# Designing a minibinder against the toxin RelE

An exposed strand edge poses a mixed chemical problem: its backbone offers hydrogen bonds in a fixed geometry, while the side chains around it may be greasy, polar or charged. The site on the addiction module toxin RelE combined such a strand with neighbouring helices and both ends of the chain. All structures and binding effects described here were inferred by computation, and none was observed in an experiment.

Target sequence: MNTVVELPEFIKRASKLLDDTERERLIMYLATNPLAGVLLRGTGGIRKLRWKRQNAGKSSGVRVIYYYHDSRYPLFLLTLFGKSEKTNISPAERSILAKLTKILLEEYQQRQ

Starting binder, 82 residues: SRRERFFRYVYRFLEEFGVPLFRATREGFSFDVYYVVLPESRTSFYIVLISRRGRGPFAVEIFKSMREVWRLIENAEEIARR

In the starting model, the binder's first strand paired with the target's through backbone hydrogen bonds, binder R23 to target E6 and binder T25 to target V4. The binder's second helix lay against target P74, Y108, R111 and Q112. Each round made one mutation in the running best, and mutated positions always belong to the binder.

## Round 1: R67→L

R67→L was predicted to impair binding. From the second helix, arginine had rested against target R111 and Q112 and hydrogen-bonded to the Q112 backbone. Leucine cannot make that bond, and the complex could no longer be modelled with confidence. The starting design remained the running best.

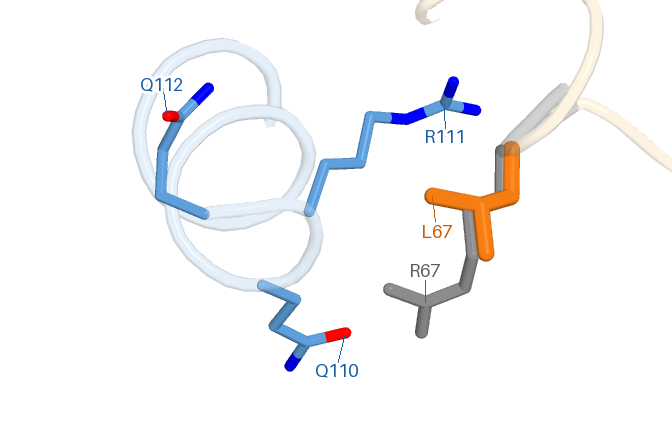
R67→L beside target Q110, R111 and Q112, with the old side chain gray, the new one orange and target residues blue. Throughout, dashed lines are the polar contacts of just the one model drawn; some don't hold up in repeat predictions, and the text doesn't count them.

## Round 2: R67→D

Predicted affinity fell steeply with R67→D, which was discarded. No reliable placement emerged. Aspartate might seem a partner for target R111, but it is short and probably could not replace arginine's hydrogen bond to the Q112 backbone.

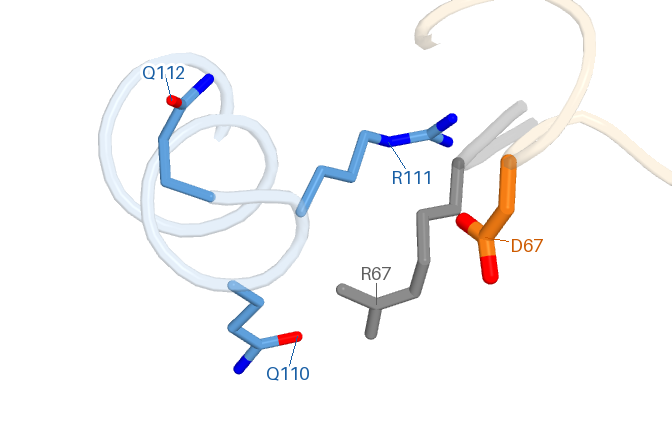
R67→D with target Q110, R111 and Q112.

## Round 3: I73→H

The modelled interface deteriorated with I73→H, so isoleucine stayed. Both residues only grazed target T3 from the second helix, but binder W70 lost its contact with target P74. The polar ring may have disturbed how the helix sat.

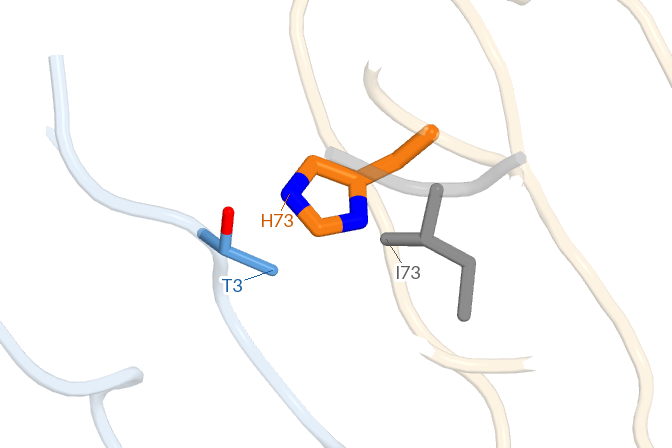
I73→H near target T3.

## Round 4: R67→M

R67→M made the design less likely to bind, by the model, and was dropped. Its position on the target was uncertain. Methionine is long and flexible like arginine, which suggests that reach was insufficient without the charged, hydrogen-bonding tip.

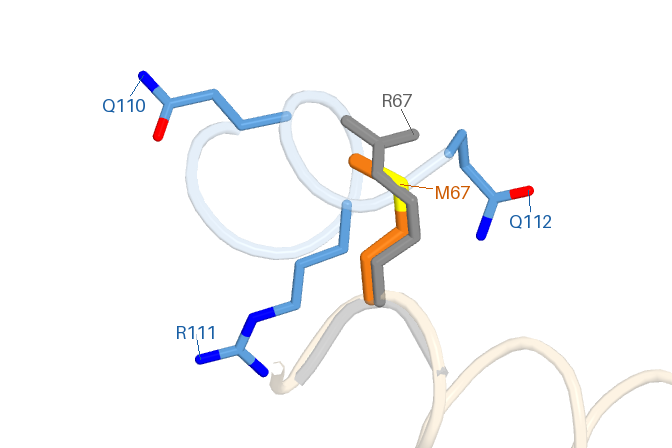
R67→M alongside target Q110, R111 and Q112.

## Round 5: V19→T

V19→T was predicted to be helpful and entered the running best. Neither residue made lasting contact with the target from this position in the first strand. Threonine keeps valine's strand-friendly branching and adds a hydroxyl, but the contacts did not explain the gain.

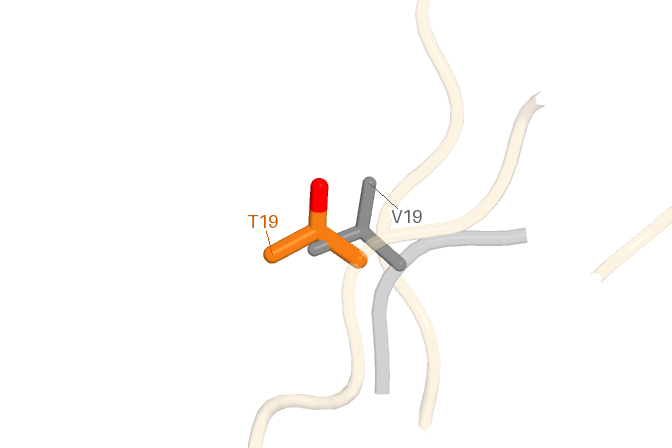
V19→T, with no target residue near enough to draw.

## Round 6: R26→Y

R26→Y was predicted to be very harmful and was set aside. Arginine in the first strand had hydrogen-bonded to target T3, whereas the tyrosine variant gave no trustworthy complex. A rigid ring may fit poorly beside the target's N-terminus.

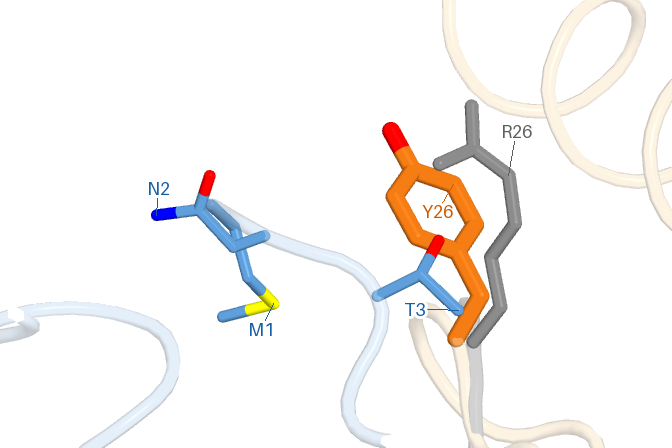
R26→Y with target M1, N2 and T3.

## Round 7: E74→S

With E74→S, predicted affinity dropped sharply, and glutamate was retained. On the second helix it had hydrogen-bonded to target Y108 and lain against target R111, forming a salt bridge. Serine, short and neutral, probably could not serve both partners, and the binder's placement became uncertain.

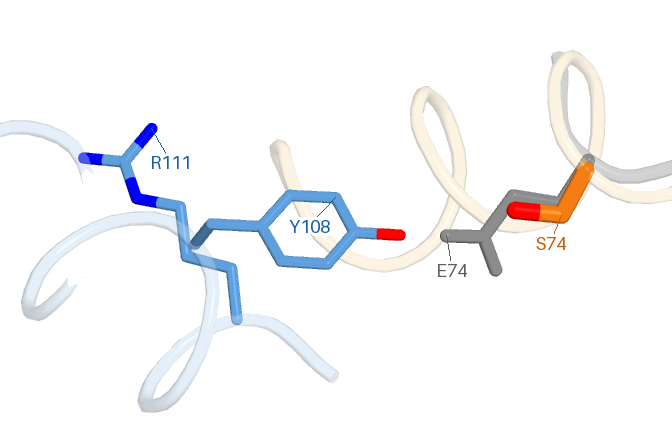
E74→S facing target Y108 and R111.

## Round 8: R23→Y

R23→Y left the design far less likely to bind, by the model, and was not kept. Binder R23 had formed a salt bridge with target E6, despite lying near the target's own positive R23. Tyrosine removed the charge behind both attraction and repulsion, and no dependable arrangement was found.

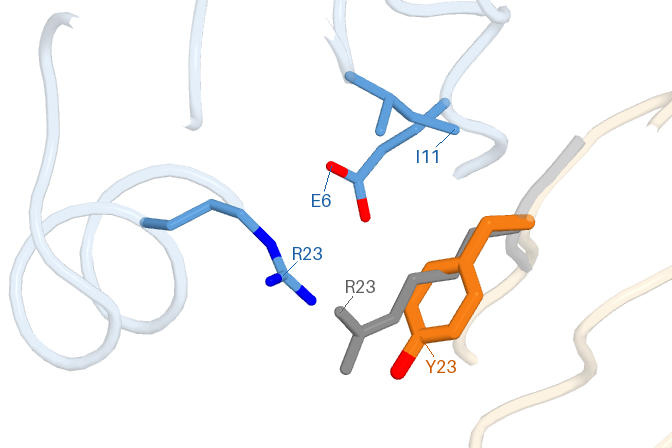
Binder R23→Y with target E6, I11 and R23.

## Round 9: R26→Q

R26→Q was predicted to impair binding, so arginine stayed. Glutamine preserved a hydrogen bond to target T3, added one to its backbone and nestled against it. These richer contacts did not explain the loss; arginine's charge or length may have mattered.

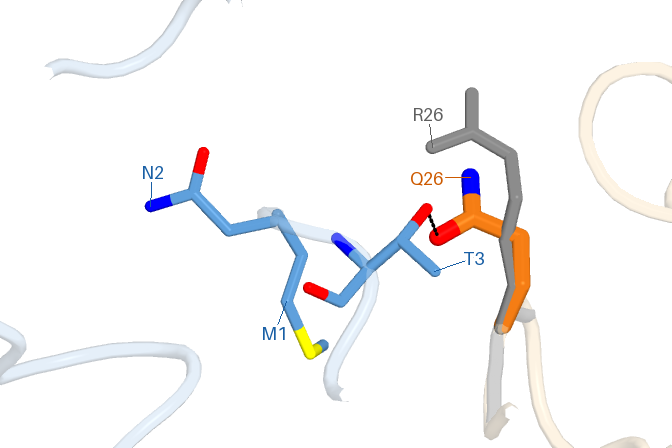
R26→Q beside target M1, N2 and T3.

## Round 10: A24→L

A24→L caused the modelled interface to deteriorate and was rejected. Alanine, in the paired strand, had only brushed target T3, V4 and V5. Leucine pressed against T3 and V5, but binder R67 lost contact with target R111, binder W70 with target P74, and binder E74 its hydrogen bond to target Y108. Leucine's shape may have nudged the second helix away.

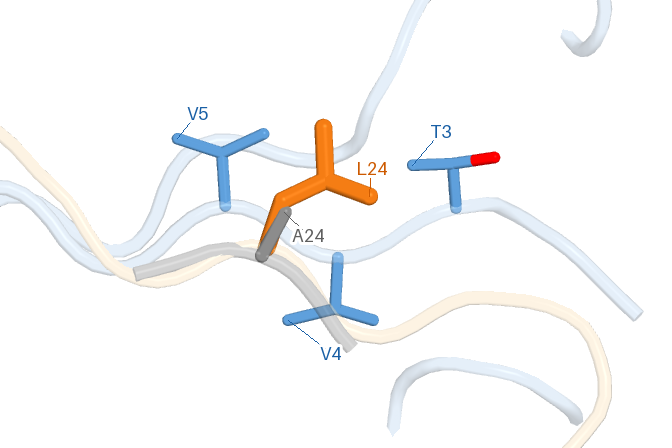
A24→L next to target T3, V4 and V5.

## Round 11: A24→I

A24→I was predicted to be harmless, but offered no gain and was not adopted. Isoleucine leaned on target V5. Binder F22 gained contact with target L7, binder W70 with target V5, and binder R67 a hydrogen bond to the target R111 backbone, while binder G54 lost its backbone hydrogen bond to target E24. Isoleucine branches nearer the backbone than leucine does, so shape seemed to matter more than size.

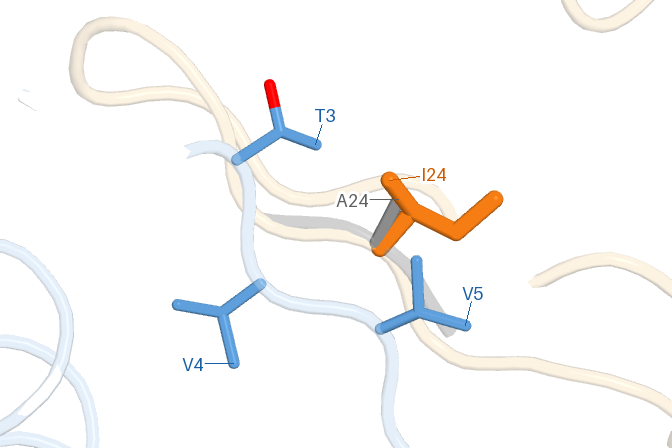
A24→I next to target T3, V4 and V5.

## Round 12: P20→M

Predicted affinity rose with P20→M, which joined T19 in the running best. Proline, in the first strand, had scarcely reached target P8. Methionine instead settled against I11 on a target helix, plausibly covering a hydrophobic surface beyond proline's reach.

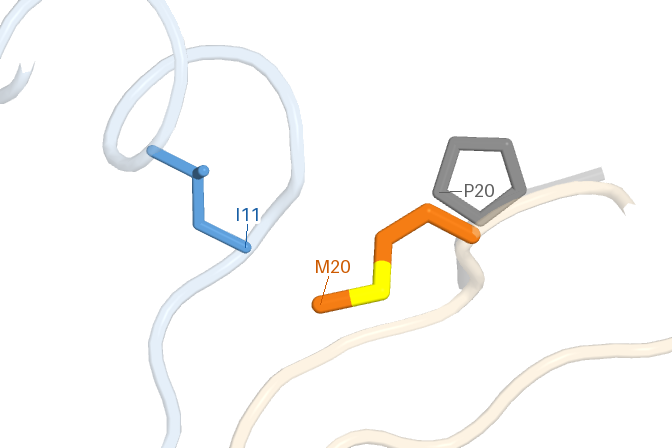
P20→M with target I11.

## Round 13: R23→Y

Tried again with M20 present, R23→Y was predicted to be harmful and was discarded. This time the model showed tyrosine keeping the backbone pairing with target E6 and touching E6 and I11. Binder M20 also reached target P8, and binder W70 target V5. The added packing apparently did not repay the loss of the E6 salt bridge and of binder G54's hydrogen bond to target E24.

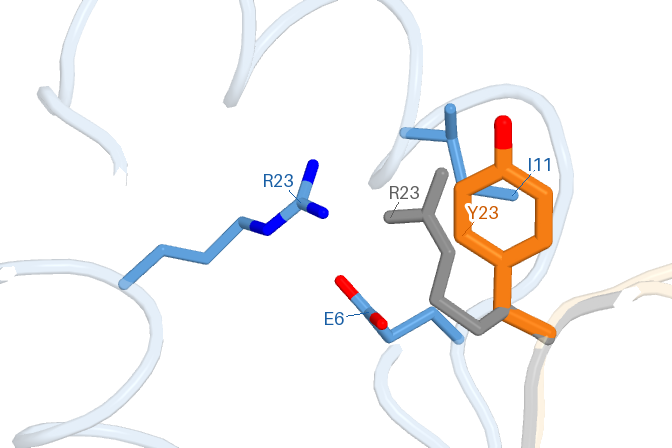
Binder R23→Y amid target E6, I11 and R23.

## Round 14: R53→V

The modelled interface improved with R53→V, and the mutation was carried forward. In the running best, this loop arginine had both touched target E24 and formed a salt bridge with it. Valine kept only the touch. Exposed salt bridges can be worth little, and a compact side chain may have suited the loop better, though the contacts alone did not explain the gain.

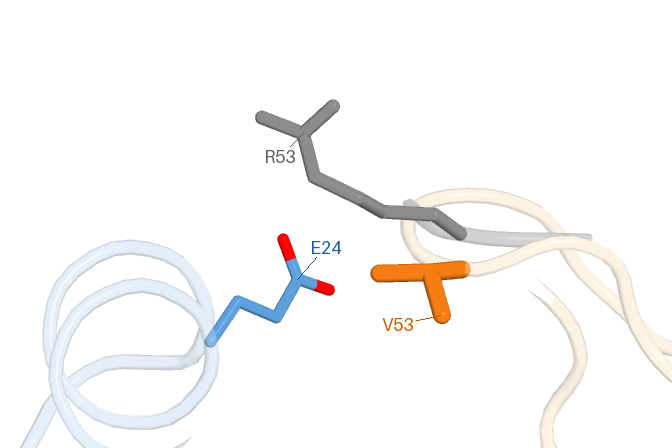
R53→V beside target E24.

## Round 15: R81→Y

R81→Y left predicted affinity about level, and the running best stood. Neither residue engaged the target consistently from the end of the second helix. Binder R23 gained contact with target I11, to no evident benefit.

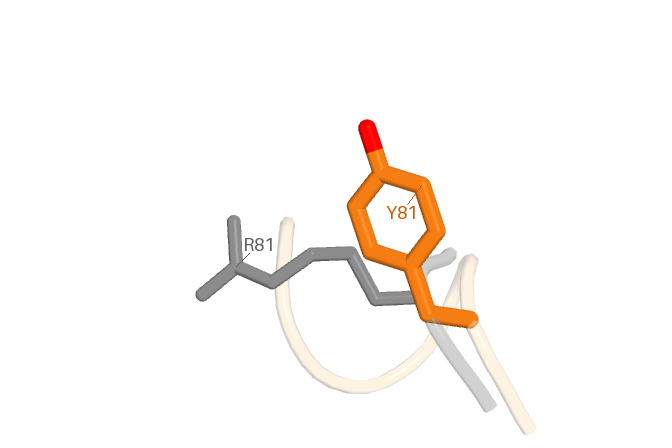
R81→Y, with no target residue within drawing range.

## Round 16: R23→K

R23→K made binding less likely, by the model, and was dropped. Lysine kept the backbone pairing and touched target E6 and I11, but the E6 salt bridge disappeared, as did the close approach to target R23. Positive charge alone seemed insufficient; arginine's broad guanidinium group probably met the carboxylate better.

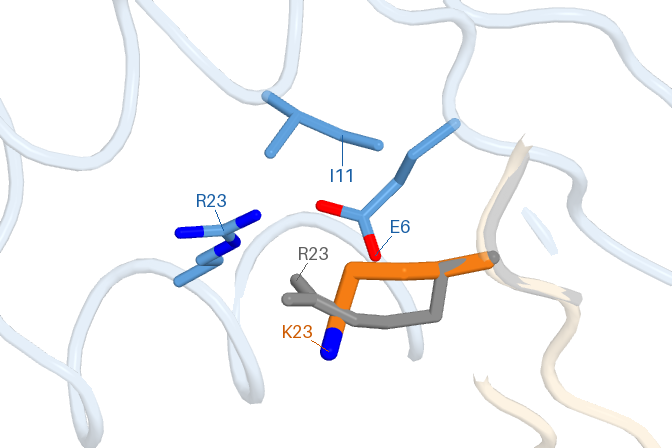
Binder R23→K with target E6, I11 and R23.

## Round 17: E16→R

E16→R was predicted to be harmless and was not taken up. This position in the first helix had no persistent contact with the target before or after, which probably explains why reversing its charge mattered so little.

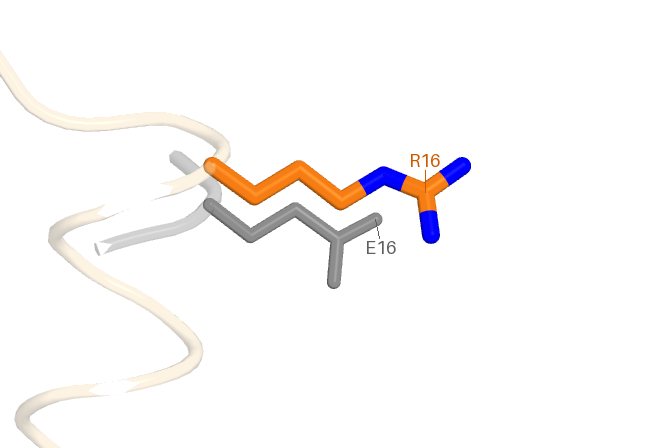
E16→R, with no target residue close enough to show.

## Round 18: L21→K

The modelled interface fared about the same with L21→K, so leucine remained. Both side chains merely skimmed target P8 from the first strand, suggesting a marginal position that tolerated either a hydrophobic or a charged group.

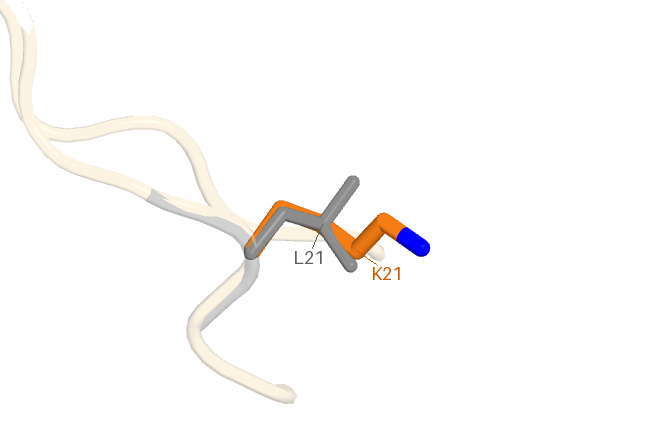
L21→K, with no target residue drawn nearby.

## Round 19: E74→Q

E74→Q was predicted to impair binding severely and was not kept. Glutamine held the hydrogen bond to target Y108 and added one to target Q112, but lost the packing and salt bridge with target R111. Binder M66 gained contact with R111 and binder W70 with target V5, while binder R67 lost its bond to the Q112 backbone. Because glutamine nearly matches glutamate in size, this result, like serine's, pointed to the negative charge.

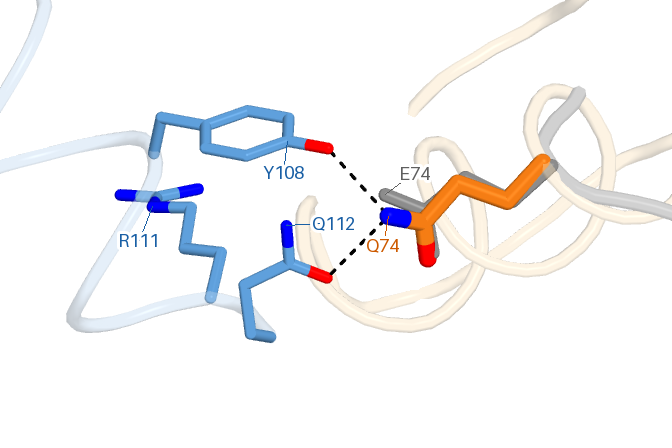
E74→Q with target Y108, R111 and Q112.

## The resulting design

The overall best carried V19→T, P20→M and R53→V. It was far more likely to bind than the starting design, by the model, and its interface was predicted with confidence.

Final binder: SRRERFFRYVYRFLEEFGTMLFRATREGFSFDVYYVVLPESRTSFYIVLISRVGRGPFAVEIFKSMREVWRLIENAEEIARR

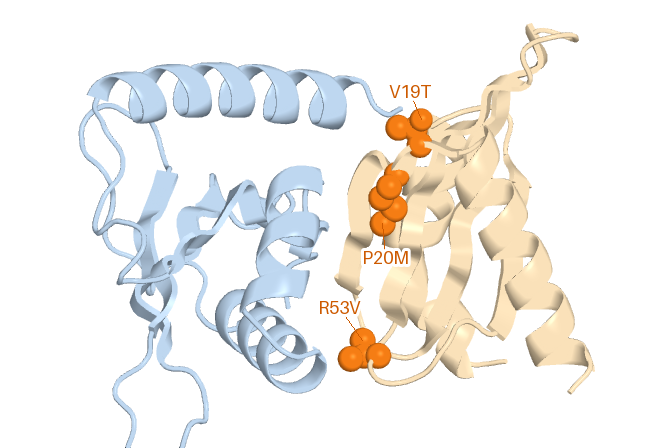
The whole final complex, with the target pale blue, the binder pale orange and side chains that differ from the start as orange spheres.

## What this target wants from a binder

The predictions favored a strand paired with target V4 and E6 through binder T25 and R23, with arginine at 23 also supplying the salt bridge to E6. Around this pairing, they favored methionine at binder position 20 against target I11, and arginine at 26 by target T3. Binder F22 and T25 covered target V5 and I27, although neither was varied. In the loop, valine was preferred to arginine at 53, beside the G54 backbone bond to target E24. Threonine at 19 helped without steadily touching the target.

On the second helix, the predictions favored a negative glutamate at 74 for target Y108 and R111, and arginine at 67 for the target Q112 backbone. Between them, the unvaried W70 laid its large ring against target P74, Y108 and R111.

The predictions argued against neutralizing E74, replacing the arginines at 23, 26 or 67, or placing leucine at 24 or histidine at 73. The changes tried at 16, 21 and 81 made little difference, and extra contacts brought no predicted gain when the charged anchors at 23 or 74 were lost.